# Fitting an antibody to a bacterial glutaredoxin

A tyrosine lies between the two active-site cysteines of this bacterial glutaredoxin, a small redox protein. That tyrosine and its surroundings were the target of an antibody Fv. Every complex described here was modelled, and every binding outcome was predicted from those models rather than measured.

Target sequence: MSQAKIIIYTKNNCPYCVKAKHLLTMKNVAFEEIDTTGNDELRLKLVEMSGGRKTVPQIFINDVCYGGFDDIYKLDQEGKLDVLWDM

Starting antibody: VH: EVQLVESGGGVVQPGRSLRLSCAASGFTFSNYYMHWVRQAPGKGLEWVAVIGAGYGIKYYADSVKGRFTISRDNSKSTLYLQMNNLRAEDTAVYYCARETSSENDPESDSSSSGLYWGQGTLVTVSS VL: QSVLTQPPSVSAAPGQKVTISCSGSSSNIGVFGASWYQQLPGTAPKLLIYDNNKRPSGIPDRFSGSKSGTSATLGITGLQTGDEADYYCGTDDLSTLTWVFGGGTKLTVL

Modelled complex:
Amino acid sequence: MSQAKIIIYTKNNCPYCVKAKHLLTMKNVAFEEIDTTGNDELRLKLVEMSGGRKTVPQIFINDVCYGGFDDIYKLDQEGKLDVLWDM
Amino acid sequence: EVQLVESGGGVVQPGRSLRLSCAASGFTFSNYYMHWVRQAPGKGLEWVAVIGAGYGIKYYADSVKGRFTISRDNSKSTLYLQMNNLRAEDTAVYYCARETSSENDPESDSSSSGLYWGQGTLVTVSS
Amino acid sequence: QSVLTQPPSVSAAPGQKVTISCSGSSSNIGVFGASWYQQLPGTAPKLLIYDNNKRPSGIPDRFSGSKSGTSATLGITGLQTGDEADYYCGTDDLSTLTWVFGGGTKLTVL
């Protein structure tokens, strides 16, 4: 039984961060949250890591960026999200 | 300033179809979740549907599910509501609404969203 | 039944203060708080308060909002006859990913 590495980057005052974490919680998967609030250096690093995405949340699964809430929600609707943590 | 202008309302018979449009201006349309909300004469507000910013996340109220389709054309800054198999209980003023917050706006600093509203378009379903 | 509960009506005299309550749950107001809308007779709803206590440009500071637990409150001070309207609370719901409204409160200024 292996556990995918799931990291979500968030900030305070972010309703889509709340929704993304809720989706992961409903999937019963463990994840690490990294709070970027007030950390401009980390936010700039996150832009580079995500391939140019300037916003939060950003969800990484096994070191691959899958985007924000809209992106992982779309994957879930297409039946493509759960397979990512079976790796 | 956010502006939302609905059109396409009218009088139709039960079982027929209508397509509503909402022309948006004063903001980057593709960044925002958009909603339809309706209000039957003398009644309160009833949420109808939501569409997400870029990927077509779509949710519907149970009362319209399977009959209504929300869609958008980001190149025209236009929101749509396709209403099929209309019933008398669908008679209402239909409002286009935009959320105040956006996942795609890095300057958003809000714990929750509100809604900005258009003026509405009246749909009457009667024989 | 409305997901959010508001009193059906409230009344007060010009110059007085009134509050309008909105009761929700841990999946809606408890997470997101509420926004508030004024609907004058024959008009579209207008955003008064969003993000619990923020006012859009053009809304006077005699309108205020707050949240406590799973409830939200709209406050209106210095009541004017032009404030006579229906008032709705609304919010996002985390469990359904839908938007929900209260049933509305009719404010009468006597």

Numbering runs sequentially along each chain and follows no antibody scheme. Antibody residues are marked heavy or light, and all others belong to the target. Each candidate was made from the baseline, the best design up to that point, and its mutations were carried forward only if it became the new baseline.

## The surface around Phe69 and Tyr73

The first candidate combined heavy Glu103His with light Ser95Leu. The glutamate, in CDR-H3, lay against Tyr16, Gly68 and Phe69 and hydrogen-bonded to the backbone of Phe69 and Asp70, while its own backbone bonded to Thr55. The CDR-L3 serine had no lasting contact. With both mutations present, the antibody's hold was predicted to loosen.

The histidine met Tyr16 and Thr55 and made a backbone bond with Val56, and the leucine only grazed His22. Backbone NH groups suit a carboxylate, so losing the bonds to Phe69 and Asp70 may have been the cost, though neither mutation was tested alone.

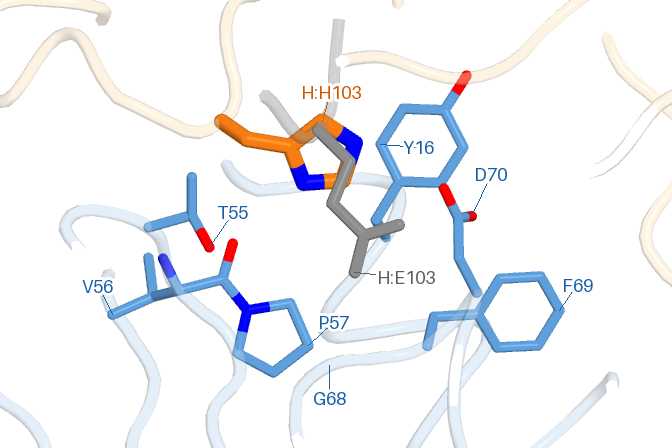
Heavy Glu103His near Tyr16, Phe69 and Asp70, with the old side chain in gray, the new one in orange and target residues in blue. Dashes in these pictures mark polar contacts in a single prediction; only those that persist from model to model count as bonds in the text.

Heavy Gly52Trp added a large side chain at a CDR-H2 position that had no steady partner. The result was a tighter predicted binder, and it became the baseline. The tryptophan rested on Phe69, Asp70 and Tyr73, while heavy Ile57 lost touch with Asp70. The broad indole probably filled space beside the two target rings that glycine had left empty.

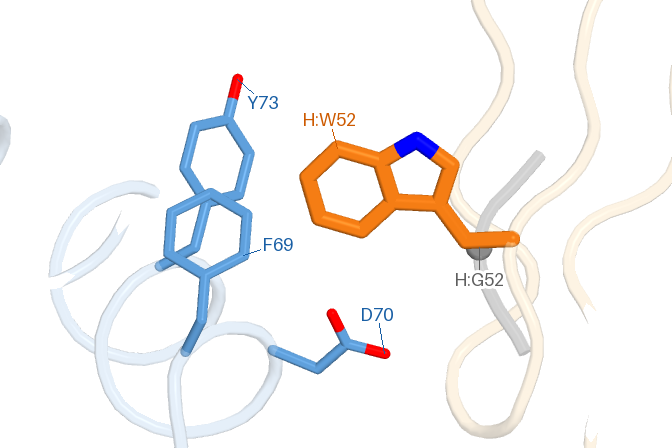
Heavy Gly52Trp with Phe69, Asp70 and Tyr73.

Heavy Tyr59Phe removed the hydroxyl from a CDR-H2 residue that hydrogen-bonded to Tyr73. Against the baseline, it won on predicted binding and was kept. The phenylalanine packed against Tyr73, suggesting that nonpolar contact was worth more here than a hydrogen bond that water could also supply.

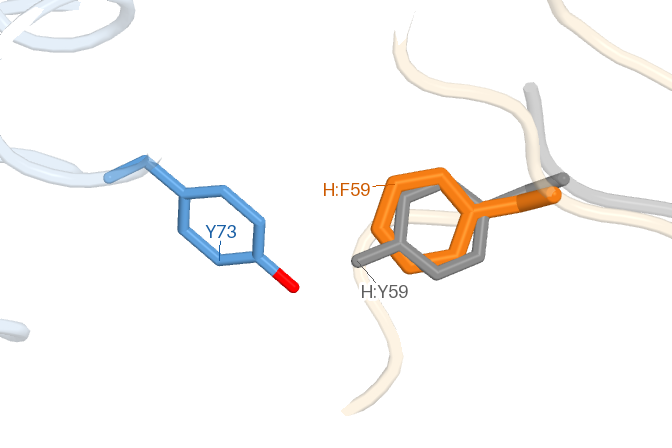
Heavy Tyr59Phe beside Tyr73.

## CDR-H3 along the target's loops

Heavy Asn104Tyr and heavy Pro106Glu came together. The asparagine had brushed Thr55 and Asp70, and the proline had leaned on Lys54 and Thr55. This form performed better in the prediction and became the baseline.

The tyrosine packed against Asp70 and hydrogen-bonded to it, and the glutamate lay along Lys54. Farther along the loop, heavy Asp109 gained a salt bridge to Lys11, and both it and heavy Ser110 bonded to Asn13. Heavy Glu99 lost its bond to Tyr16. The gain could have come from either mutation or from the loop settling differently.

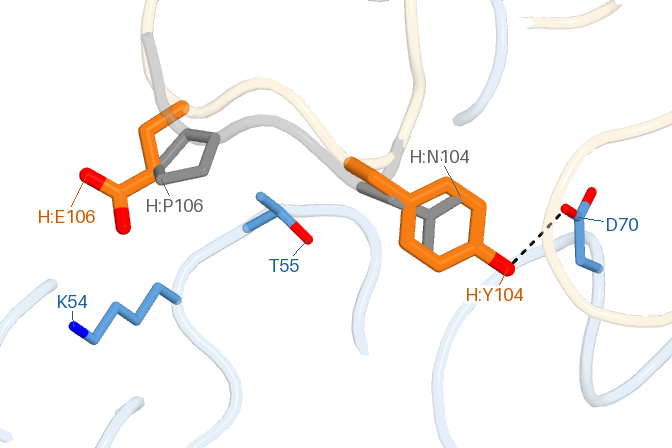
Heavy Asn104Tyr and Pro106Glu with Lys54, Thr55 and Asp70.

Heavy Ser111Leu replaced a serine that hydrogen-bonded to Asn13. For predicted binding, the mutation was harmful. Leucine only skimmed Asn13, Cys14, Pro15 and Val18, so a polar contact seemed to have been given up without burying the greasy replacement.

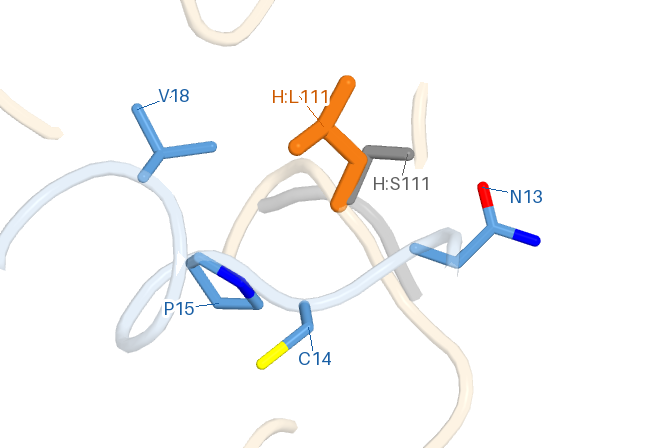
Heavy Ser111Leu with Asn13, Cys14, Pro15 and Val18.

The next candidate paired heavy Tyr55Glu with heavy Glu103Asn. The CDR-H2 tyrosine covered Asp70, Asp71 and Lys74 and bonded to Asp71, while the glutamate still held the backbone of Phe69 and Asp70. Next to the baseline, this variant was predicted to bind far worse.

Heavy Glu55 found no stable contact, perhaps repelled by the two aspartates. Heavy Asn103 kept Tyr16 and Thr55 and bonded to Asp70, but lost the glutamate's grip on the backbone. CDR-H3 also shed bonds to Lys11 and Asn13. Either mutation could have done most of the damage.

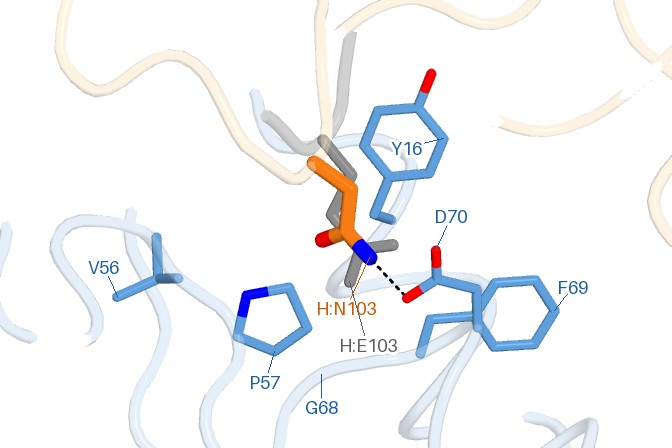
Heavy Glu103Asn with Tyr16, Pro57, Gly68, Phe69 and Asp70.

Heavy Asp105Gln neutralized a residue in only glancing contact with Thr55. With glutamine there, the hold on the target was expected to weaken. The faint contact persisted, and heavy Ser111 went from bonding with Asn13 to merely resting on it. These small shifts did not clearly explain the loss.

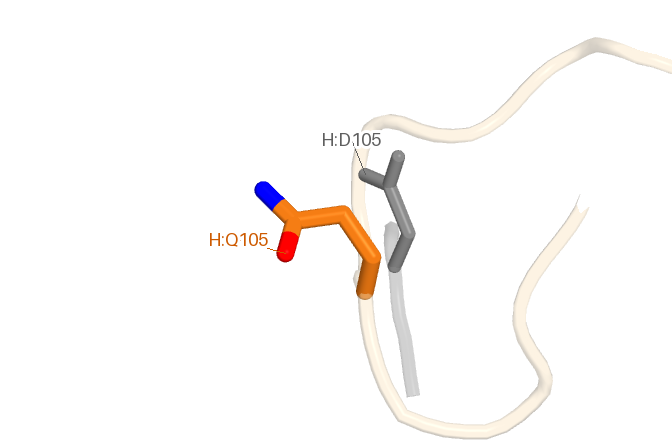
Heavy Asp105Gln, with no target residue near enough to be drawn.

## The helix that carries Asp70

Heavy Ile57Phe was evaluated with heavy Gly114Ser. The CDR-H2 isoleucine lay across Tyr73, Lys74 and Gln77, and the CDR-H3 glycine had no regular contact. The result was computed to be about as tight a binder as the baseline, which stayed in place. Phenylalanine met the same residues and serine found no partner, so the larger ring apparently added little.

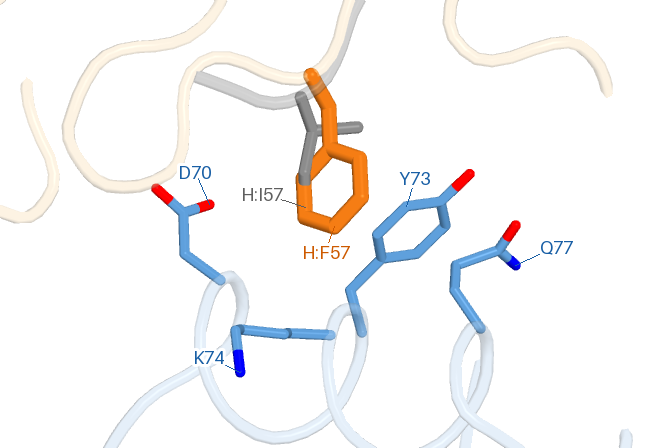
Heavy Ile57Phe with Asp70, Tyr73, Lys74 and Gln77.

Heavy Trp52Val shrank the side chain that sat against Phe69 and Tyr73. It lost to the baseline on predicted binding by a wide margin. Valine scarcely reached Asp70 and missed both rings. Several contacts shifted elsewhere, but the simplest reading was that this position needed a large surface against the aromatic pair.

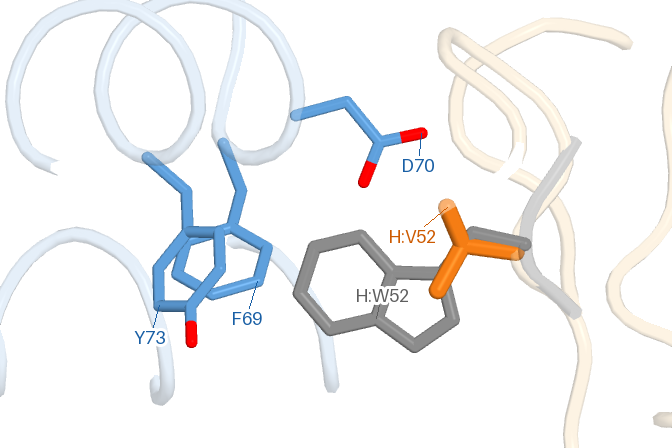
Heavy Trp52Val with Phe69, Asp70 and Tyr73.

Heavy Phe59Pro and light Leu97Gln altered two residues that touched Tyr73, the CDR-L3 leucine also reaching Lys19 and Phe69. In the model, this form performed far worse than the baseline. Proline made no lasting contact, glutamine only brushed His22, Phe69 and Tyr73, and heavy Asp109 lost its bridge to Lys11. Thinner nonpolar cover over the target's rings was a likely cause, though each mutation's share was unknown.

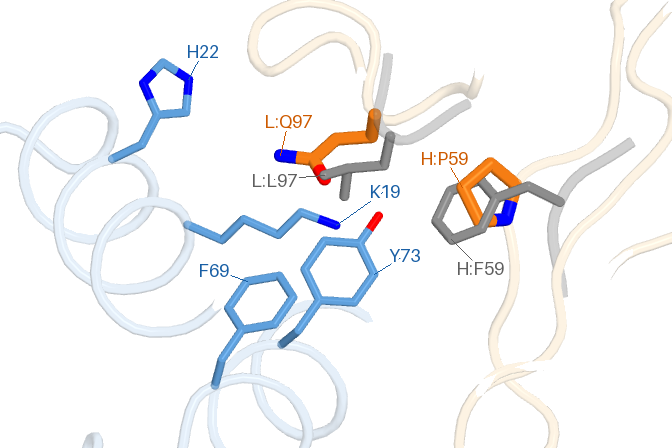
Light Leu97Gln and heavy Phe59Pro with Lys19, His22, Phe69 and Tyr73.

Heavy Glu103Asp shortened the side chain that reached the backbone of Phe69 and Asp70, while light Phe32Trp enlarged a CDR-L1 ring lying on Pro15 and Lys19. For predicted binding, the pair was very harmful.

The tryptophan kept both partners and added Val18. The aspartate lost the bonds to the target backbone yet stayed near the negative Asp70, and heavy Tyr33 lost Asp70 as well. The shorter acid may have suffered the repulsion without the compensating bonds, although the tryptophan could also have contributed.

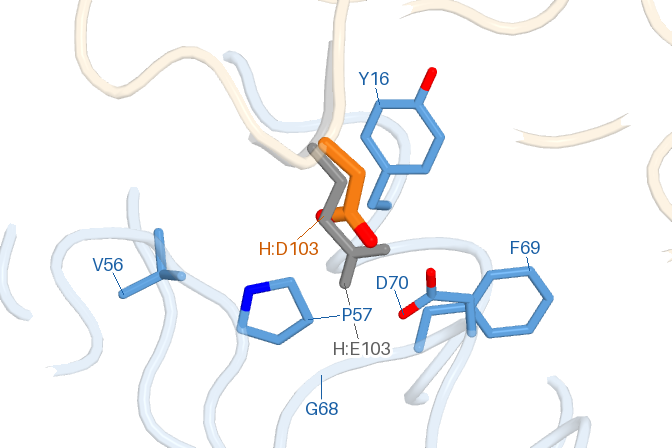
Heavy Glu103Asp with Tyr16, Pro57, Gly68, Phe69 and Asp70.

Heavy Tyr104Arg and heavy Ser113Arg put positive charges into CDR-H3, where the tyrosine had bonded to Asp70 and the serine had grazed Tyr16. This variant was predicted to bind worse than the baseline.

Heavy Arg104 formed salt bridges with Asp70 and Asp71, and heavy Arg113 met Pro15. However, heavy Tyr33 let go of Asp70, and heavy Glu103 of Pro57. Charged groups must shed water to pair, and these bridges may not have repaid that cost and the lost contacts.

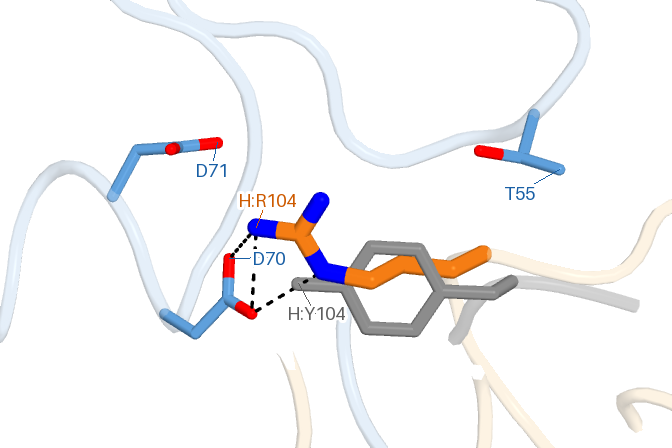
Heavy Tyr104Arg with Thr55, Asp70 and Asp71.

Heavy Tyr33Val and heavy Trp52Leu exchanged aromatic side chains for aliphatic ones. The CDR-H1 tyrosine had touched Tyr16 and bonded to Asp70, and the tryptophan had covered Phe69 and Tyr73. With both mutations, the modelled hold loosened. Valine barely reached Tyr16 and leucine barely reached Asp70, suggesting that hydrophobicity without sufficient size was not enough.

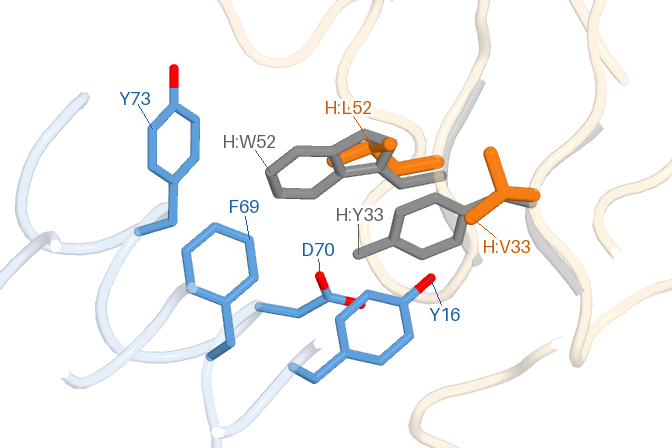
Heavy Tyr33Val and Trp52Leu with Tyr16, Phe69, Asp70 and Tyr73.

Heavy Ala53Ser added a hydroxyl to a CDR-H2 residue at the fringe of Asp70. The resulting binder was predicted to be about as tight as the baseline and was not kept. Serine remained just as marginal, its hydroxyl apparently finding no use.

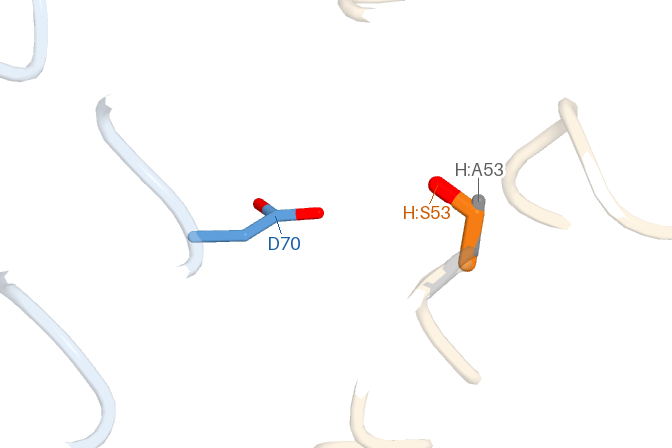
Heavy Ala53Ser beside Asp70.

## From Lys11 to Tyr16

Heavy Ser108Asp was combined with heavy Gly114Ser. The original serine made a backbone hydrogen bond to Lys11, and the glycine had no steady partner. The pair won on predicted binding and became the baseline.

Heavy Asp108 kept that bond, and heavy Ser114 still made no lasting contact. Elsewhere, heavy Glu106 gained a salt bridge to Lys54, heavy Gly54 bonded to Asp70 and heavy Glu99 to Tyr16, while hydrogen bonds to Asn13 were lost. Extra negative charge near Lys11 or a shift in the loop might have helped, but neither mutation was isolated.

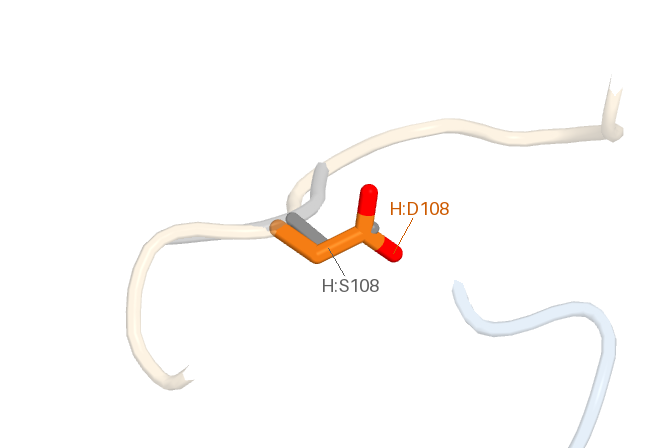
Heavy Ser108Asp, with no target residue near enough to be drawn.

Heavy Ser111Glu changed a serine that now rested against Asn13. For predicted binding it was inconsequential, and the baseline stood. Glutamate kept that contact, although heavy Glu106 lost its bridge to Lys54. The position seemed to accept a longer polar side chain more readily than it had accepted leucine.

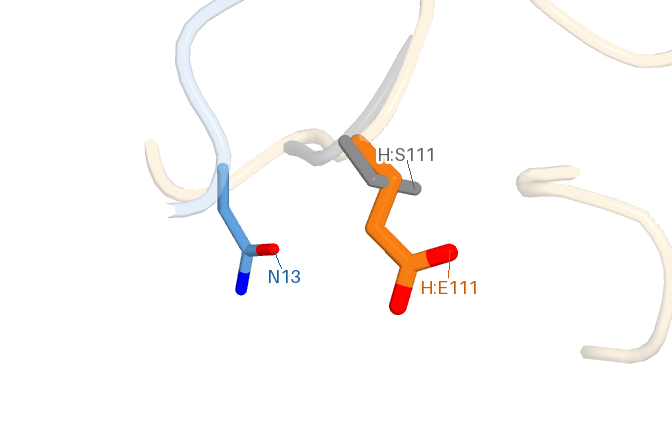
Heavy Ser111Glu beside Asn13.

Heavy Tyr33Arg and heavy Ser111Asp replaced the tyrosine spanning Tyr16 and Asp70 and the serine on Asn13. Next to the baseline, this variant was expected to bind worse.

Arginine bonded to Tyr16 and formed a salt bridge with Asp70, but also came near the positive Lys19. The aspartate only skimmed Asn13 and Pro15, and other bonds to Tyr16, Lys54 and Asp70 disappeared. Repulsion from Lys19 was one plausible cause, and poorer contact at Asn13 another.

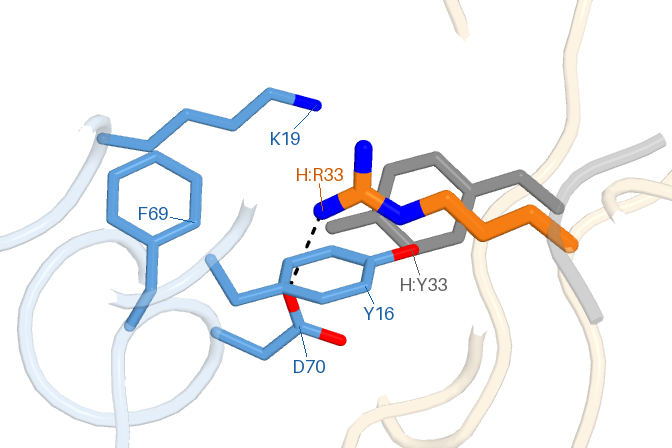
Heavy Tyr33Arg with Tyr16, Lys19, Phe69 and Asp70.

Heavy Glu99Gln removed the charge from a CDR-H3 residue that hydrogen-bonded to Tyr16. This form was predicted to perform on a par with the baseline and was not adopted. Glutamine preserved the bond, and heavy Ser101 made further contact with Tyr16, so the charge appeared dispensable.

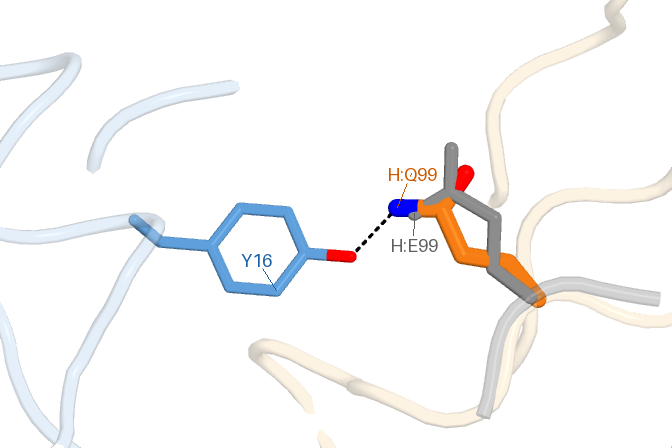
Heavy Glu99Gln beside Tyr16.

## The interface as a whole

The best design carried the heavy mutations Gly52Trp, Tyr59Phe, Asn104Tyr, Pro106Glu, Ser108Asp and Gly114Ser, with the light chain unchanged. It was predicted to bind far better than the starting antibody, and its interface was modelled with confidence.

Final antibody: VH: EVQLVESGGGVVQPGRSLRLSCAASGFTFSNYYMHWVRQAPGKGLEWVAVIWAGYGIKFYADSVKGRFTISRDNSKSTLYLQMNNLRAEDTAVYYCARETSSEYDEEDDSSSSSLYWGQGTLVTVSS VL: QSVLTQPPSVSAAPGQKVTISCSGSSSNIGVFGASWYQQLPGTAPKLLIYDNNKRPSGIPDRFSGSKSGTSATLGITGLQTGDEADYYCGTDDLSTLTWVFGGGTKLTVL

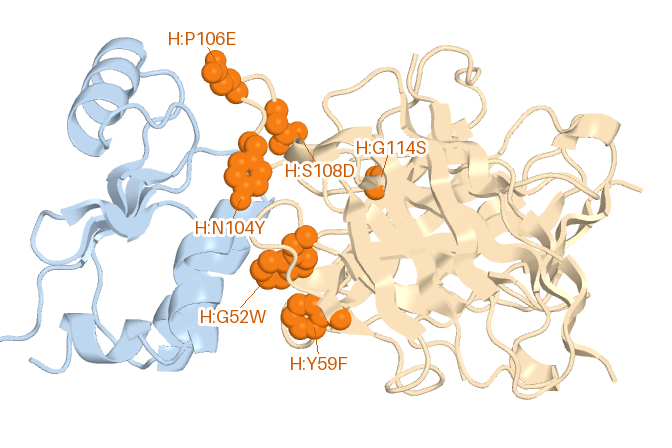
The whole final complex, with the target in pale blue, the antibody in pale orange and side chains that differ from the start as orange spheres.

The predictions most clearly favored broad nonpolar cover over Phe69 and Tyr73, with tryptophan at heavy 52 and phenylalanine at heavy 59, each supported by a single mutation. Light Leu97 and heavy Ile57 completed that patch. Nearby, light Phe32 and light Leu94 covered Val18 and Lys19, and light Asp92 paired with the lysine.

Around Tyr16 and Asp70, the favored design had hydrogen-bonding tyrosines at heavy 33, 55 and 104, and a glutamate at heavy 103 long enough to reach the target backbone. Acids at heavy 106, 108 and 109 faced Lys54 and Lys11. These preferences were less certain, because they rested on paired mutations or on contacts alone.

The predictions argued against smaller side chains on the aromatic patch, a substitute for heavy Glu103, leucine at heavy 111 and glutamine at heavy 105. Both candidates that brought arginine to Asp70 also fell behind despite new salt bridges. Beside that aspartate, the models favored rings that could pack and hydrogen-bond at once.